# Reading the mutations of a minibinder against a DUF2508 protein

The target is a DUF2508 domain-containing protein from Halobacteroidaceae.

Target sequence: MAFEIIARVLNDSSLSTRVDEKLEEEIIEAQEEFNKARKYFDSVSDPDLIDHAIYRLKAAESKYTYLLKKKKDV

Starting binder: DLPREIEIPRPDGLSAVITELGIKNAPEMSDEVIKLMRSPNYSNEKMLSLFKKYGVIVSGSKDNIWMLATDILIELRKVIRNQ

The two are predicted to dock like this:
């Protein structure tokens, strides 16, 4: 955390700092959901639940990827 | 007889590729992809080899192979349900 702040303050405006904090929270939450979706995917054996597990993985990965792109664009 | 190429990311084009290949082995391919994704020895190269085994050649960037694998699984599961 502190290392990112030091490196990015040289490059960022103060207005984007508040947005960056909320974006970082969303990224952490998306990582946690991806980890949960992966654990669920690893644990399911019922064919009907496998379909749900795959869609859960896709949704989590897509959101995480989107948030990372948004972070790089800021 | 040539393998089909797909661009990454192309989810709308992927459905056409999986359907056009006429994969009679959709349950088998789905099972192998799932098994590899669960494997502690997973690598993108292993997943690409598995795609090639079933006639799918990935061109372009190979950095998002896990995401492509989930996209392929979605299309395979659609084929399985329509059988």
């Amino acid at each position: 955390m502190a290392f990112e702040i030091i490196a990015r303050v040289l490059n960022d405006s103060s207005l984007s700092t508040r947005v960056d904090e909320k974006l970082e929270e969303e990224i952490i939450e998306a990582q946690e959901e991806f980890n949960k979706a992966r654990k669920y995917f690893d644990s399911v054996s019922d064919p009907d639940l496998i379909d749900h597990a795959i869609y859960r993985l896709k949704a989590a990965e897509s959101k995480y990827t989107y948030l990372l792109k948004k972070k790089k664009d800021v | 007889d040539l393998p089909r190429e797909i661009e990454i990311p192309r989810p709308d084009g992927l459905s056409a590729v999986i359907t056009e290949l006429g994969i009679k082995n959709a349950p088998e391919m789905s099972d192998e992809v799932i098994k590899l994704m669960r494997s502690p020895n997973y690598s993108n190269e292993k997943m690409l080899s598995l795609f090639k085994k079933y006639g799918v050649i990935v061109s372009g960037s190979k950095d998002n192979i896990w995401m492509l694998a989930t996209d392929i699984l979605i299309e395979l599961r659609k084929v399985i349900r329509n059988q």

All structures here are computed, and every effect on binding is a prediction rather than a measurement.

## 1. R38E

Arg38, in the binder's first helix, hydrogen-bonds to the backbone of target Phe41 and Val44 and rests against Phe41 and Asp42. With glutamate here, the design ranks far worse and cannot be placed reliably on the target. Glutamate cannot donate those hydrogen bonds, and target Asp42 probably repels it.

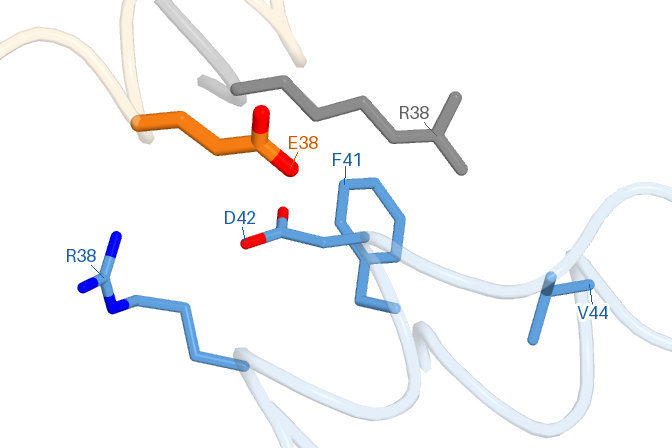
R38E near target Arg38, Phe41, Asp42 and Val44, with the old side chain gray, the new one orange and target residues blue. Each close-up shows one of several predicted models, with close polar atoms joined by dashes; the text counts only contacts that most of the models share.

## 2. R38L

Again in the starting design, leucine replaces binder Arg38 beside target Phe41, Asp42 and Val44. Predicted binding is reduced. The binder's placement is uncertain, but a hydrocarbon side chain has no way to hydrogen-bond to the target backbone.

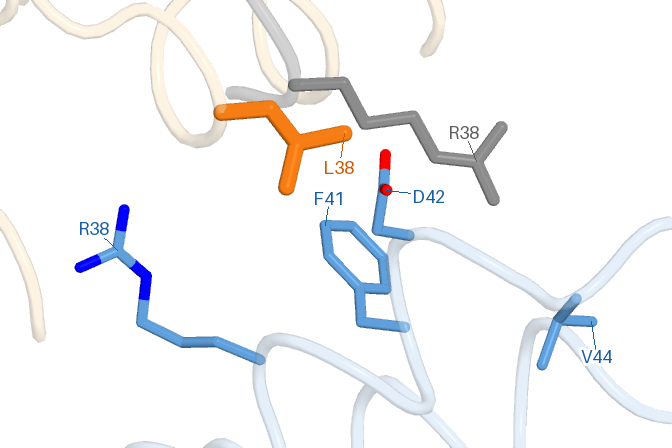
R38L with target Arg38, Phe41, Asp42 and Val44.

## 3. R38M

Methionine resembles the long, flexible stem that binder Arg38 lays against target Phe41, without the charged tip. The mutation is expected to hurt greatly. No dependable complex emerges, suggesting that length and flexibility are not enough.

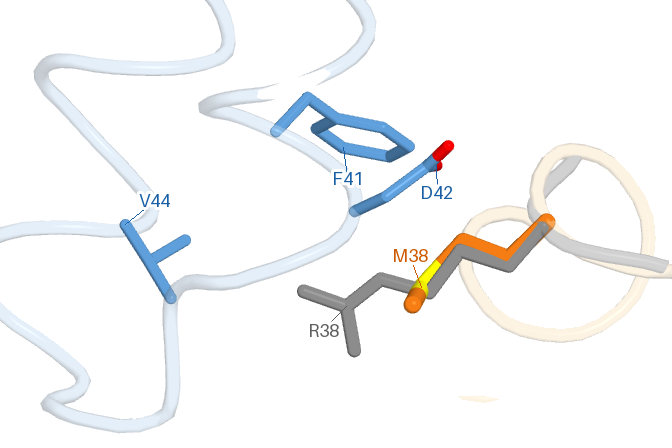
R38M laid onto the earlier pose, with target Phe41, Asp42 and Val44.

## 4. M37S

Neighboring binder Met37, which also leans on target Phe41, becomes a small, polar serine. This variant ranks far worse. Its position on the target is unresolved; serine is probably too short and polar to cover the aromatic ring.

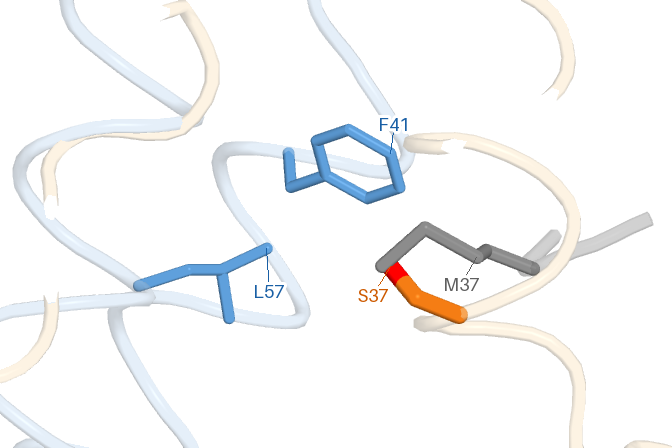
M37S laid onto the earlier pose, with target Phe41 and Leu57.

## 5. M37D

Aspartate now takes the place of binder Met37 against target Phe41. Predicted binding is sharply reduced, again without a reliable complex. Burying a carboxylate against a nonpolar ring is costly, so both mutations here point to a need for hydrophobic contact.

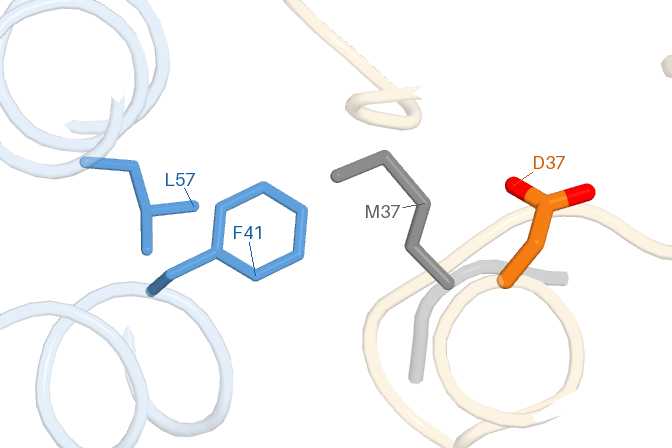
M37D laid onto the earlier pose, with target Phe41 and Leu57.

## 6. T70Y

Thr70, in the binder's third helix, only grazes target Ile54, Lys58 and Glu61. A much larger tyrosine leaves predicted binding essentially unchanged and is not kept. The ring reaches target Leu57, but the cost of fitting its bulk may offset that contact.

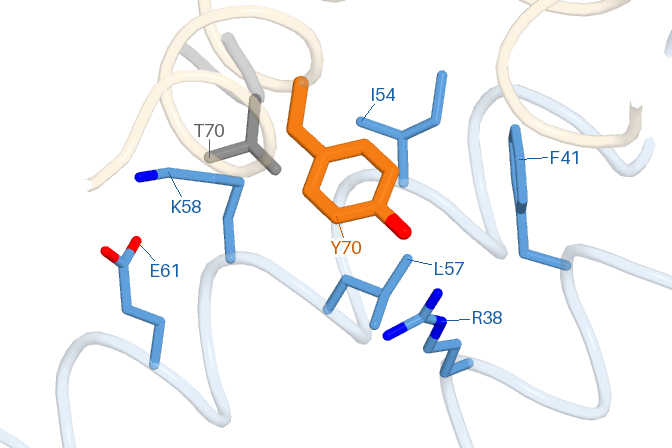
T70Y with target Arg38, Phe41, Ile54, Leu57, Lys58 and Glu61.

## 7. R38A

Alanine trims binder Arg38, the partner of target Phe41, Asp42 and Val44, to a methyl group. The design ranks worse, and its docking is uncertain. Lost hydrogen bonds are a likely cause, though the contacts do not explain why alanine costs less than methionine.

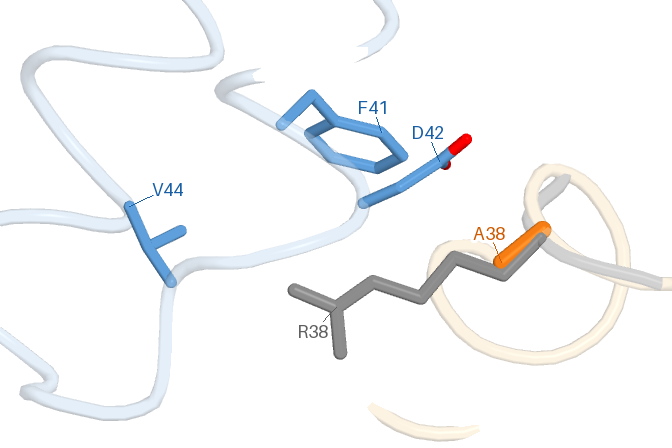
R38A laid onto the earlier pose, with target Phe41, Asp42 and Val44.

## 8. R38H

This step puts histidine where binder Arg38 bonds to the backbone of target Phe41 and Val44. It is expected to hurt, so the start remains the best design so far. Histidine still touches Phe41 and bonds to its backbone, but loses Asp42 and Val44, probably because it is shorter and mostly neutral.

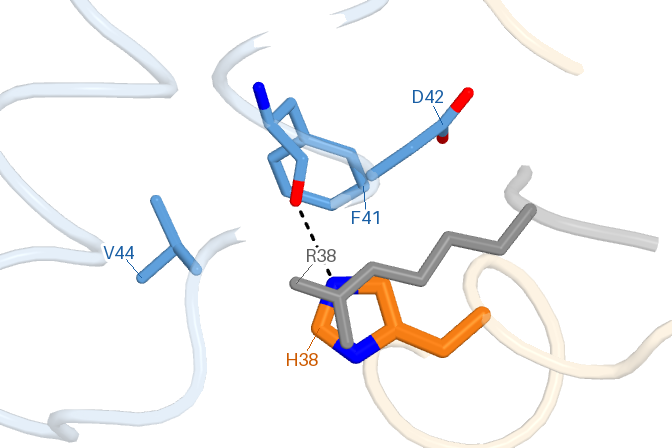
R38H with target Phe41, Asp42 and Val44.

## 9. R38K

Lysine swaps the flat guanidinium of binder Arg38, beside target Phe41, Asp42 and Val44, for a compact ammonium group. Predicted binding is greatly improved, and this becomes the best design so far.

Lys38 stays against Phe41 and Asp42 and keeps the backbone bond to Val44, though not the one to Phe41. Elsewhere, binder Ile34, Trp66 and Met67 gain contacts with target Ile50, Phe41 and Phe34, respectively. A slimmer positive tip may satisfy this site while letting both binder helices settle more snugly.

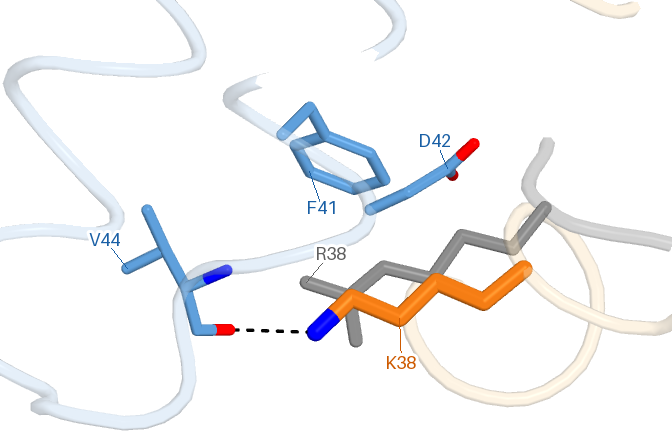
R38K with target Phe41, Asp42 and Val44.

## 10. R81K

With R38K carried forward, lysine replaces binder Arg81, which forms a salt bridge from the third helix to target Asp51. The design ranks about the same, and arginine stays. Lysine makes the same bridge, suggesting that charge matters more than shape here.

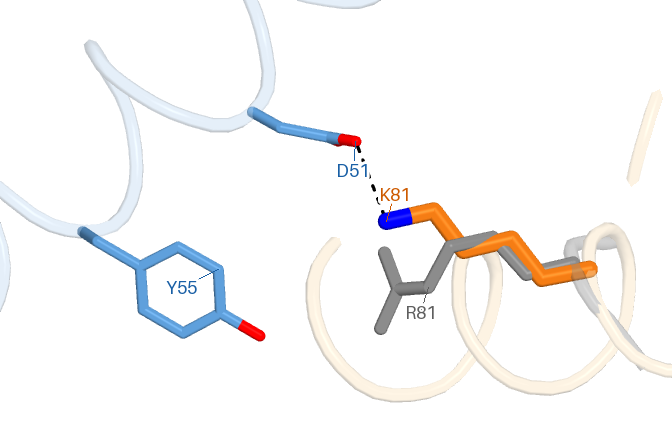
R81K with target Asp51 and Tyr55.

## 11. D71I

Binder Asp71, also in the third helix, forms a salt bridge with target Lys58. Changing it to isoleucine is expected to hurt severely. Ile71 hardly reaches Lys58, and although binder Thr70 gains target Leu57, binder Lys38 loses its packing against Asp42 and binder Arg77 its bond to the backbone of target Pro47. The bridge may help hold the wider interface in register.

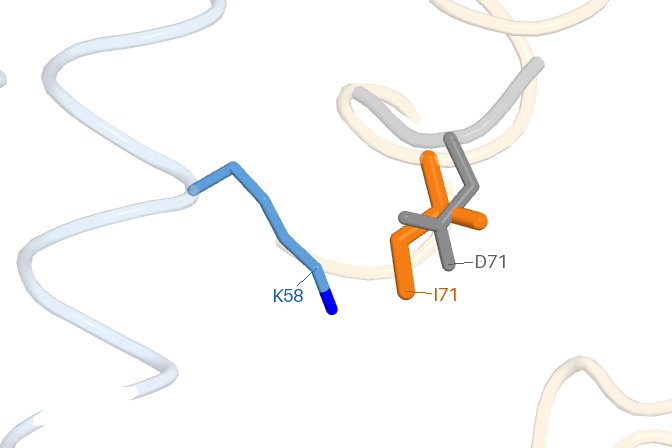
D71I with target Lys58.

## 12. E7K

Glu7, on the binder's first strand, has no lasting contact with the target. Reversing its charge with lysine reduces predicted binding. Lys7 has no stable target partner either, so the contacts do not explain the result.

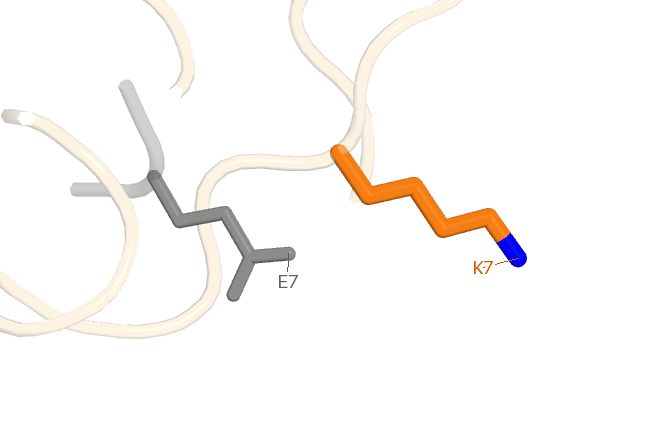
E7K with the old binder laid onto the new pose and no target residue near enough to draw.

## 13. D71M

Flexible, neutral methionine replaces binder Asp71, the salt-bridge partner of target Lys58. The variant ranks far worse than the best design so far. Met71 does lie against Lys58, while binder Trp66 trades target Phe41 for Phe34. Together with D71I, this suggests that nonpolar contact cannot stand in for the charge pair.

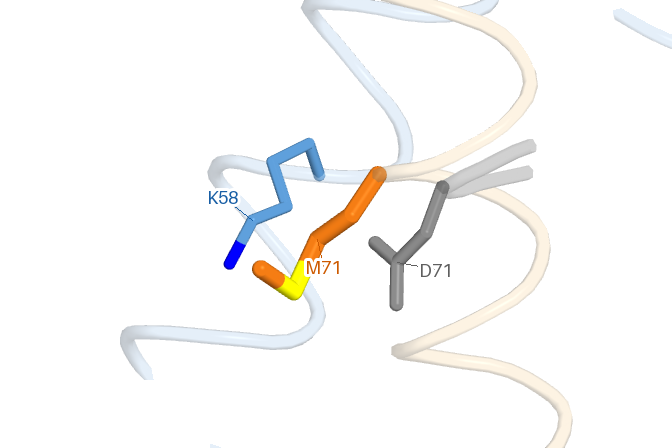
D71M with target Lys58.

## 14. I34Q

Ile34, in the binder's first helix, sits against target Phe41 and Ile50. With polar glutamine, predicted binding is about unchanged, and isoleucine is retained. Gln34 keeps only Ile50, while binder Thr70 gains a hydrogen bond to target Lys58, which may balance the loss.

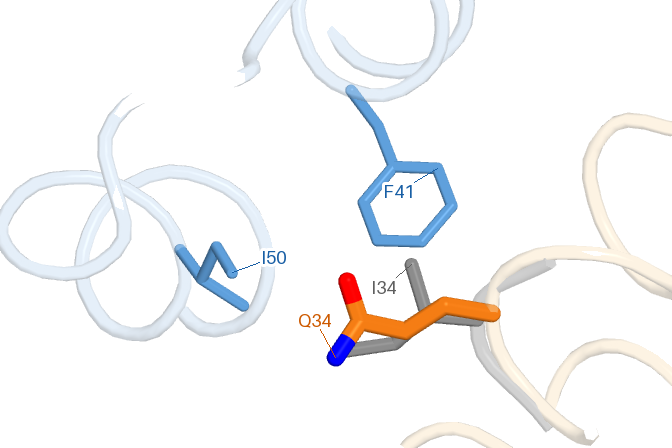
I34Q with target Phe41 and Ile50.

## 15. M67K

Met67, in the binder's third helix, nestles among target Phe34, Leu57 and Glu61. A lysine here ranks far worse and yields no trustworthy complex. Although Glu61 offers an opposite charge, the nonpolar Phe34 and Leu57 probably make this a poor place for an ammonium group.

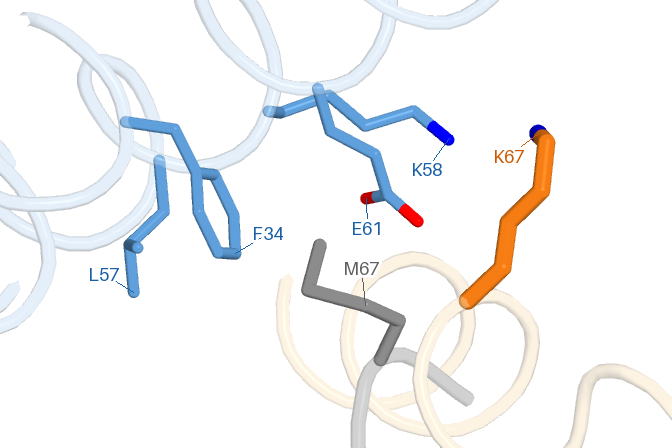
M67K with target Phe34, Leu57, Lys58 and Glu61.

## 16. T70V

Binder Thr70 now brushes target Ile54, Leu57 and Lys58, and valine exchanges its hydroxyl for a methyl. The design ranks better, making R38K+T70V the best design so far. Val70 presses against Leu57, plausibly adding hydrophobic contact without extra bulk. Tyrosine reaches the same residue for no gain in step 6, although that variant also lacks R38K.

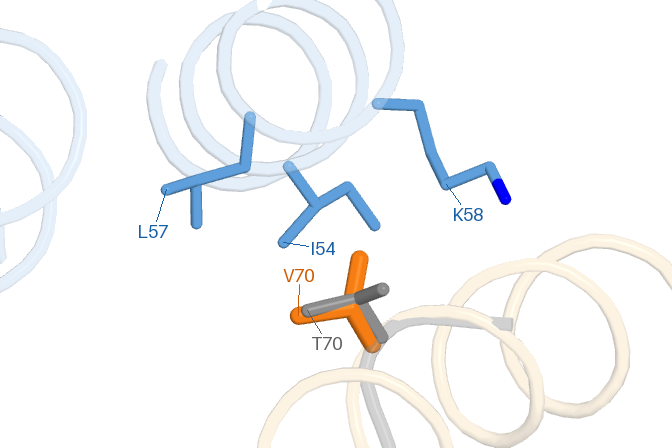
T70V with target Ile54, Leu57 and Lys58.

## 17. K35R

Lys35, in the binder's first helix, makes no persistent target contact. Arginine is expected neither to help nor to hurt appreciably, and is not adopted. It too finds no steady partner, which probably explains the tolerance, although binder Met67 picks up a contact with target Leu57.

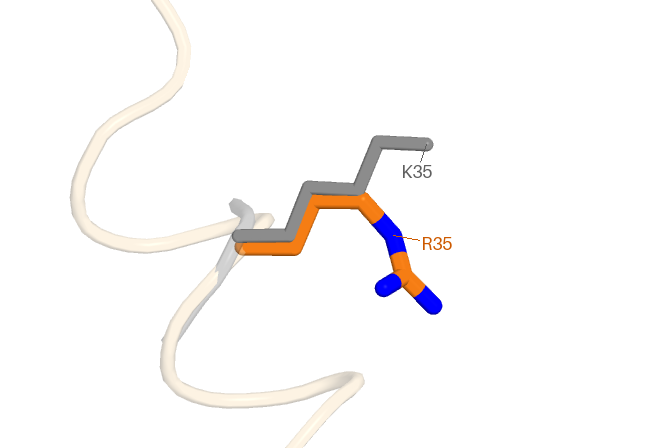
K35R, with no target residue near enough to draw.

## 18. R77K

Arg77, in the binder's third helix, forms a salt bridge with target Asp51, lies against Ile50 and Asp51, and bonds to the backbone of Pro47. Lysine ranks about level, so arginine stays. Lys77 keeps only the Asp51 contacts, suggesting that the charge pair matters most. Meanwhile, binder Lys38 trades packing against target Asp42 for a bond to its backbone, and binder Val70 loses target Leu57.

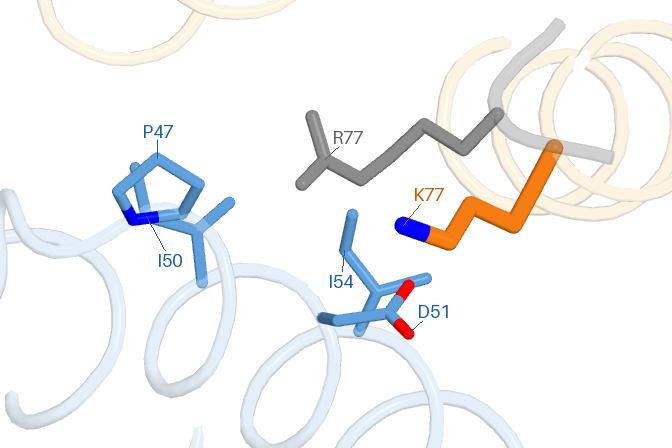
R77K with target Pro47, Ile50, Asp51 and Ile54.

## What this target wants from a binder

The best design overall is R38K+T70V, which ranks far better than the start and has a confidently predicted interface.

Final binder: DLPREIEIPRPDGLSAVITELGIKNAPEMSDEVIKLMKSPNYSNEKMLSLFKKYGVIVSGSKDNIWMLAVDILIELRKVIRNQ

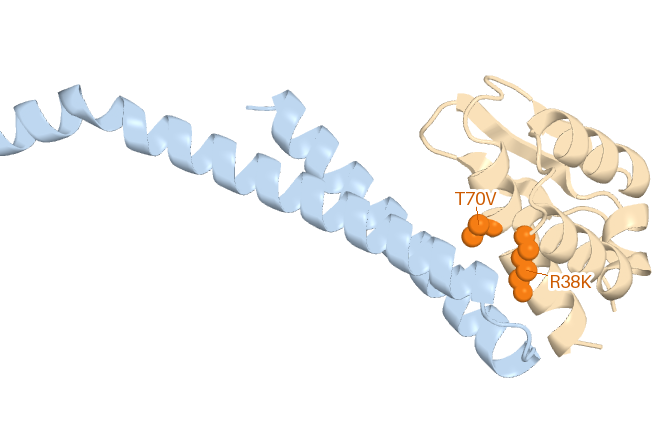
The final complex, with the target pale blue, the binder pale orange and side chains that differ from the start as orange spheres.

On the binder's first helix, the predictions favor lysine at 38, reaching target Asp42 and the Val44 backbone, and hydrophobic methionine at 37 against target Phe41. On the third helix, they favor methionine at 67 by target Phe34 and compact, nonpolar valine at 70 by target Leu57. Binder Trp66, Leu73 and Ile74 extend this hydrophobic face, though no step varies them.

The favored charges complement the target: aspartate at binder 71 for target Lys58, and positive side chains at 77 and 81 for target Asp51. Either of those two accepts lysine when changed singly, and position 34 tolerates glutamine.

The predictions argue against neutral or acidic residues at binder 38, small polar or acidic ones at 37, nonpolar ones at 71, and lysine at 67 or, for unclear reasons, at 7.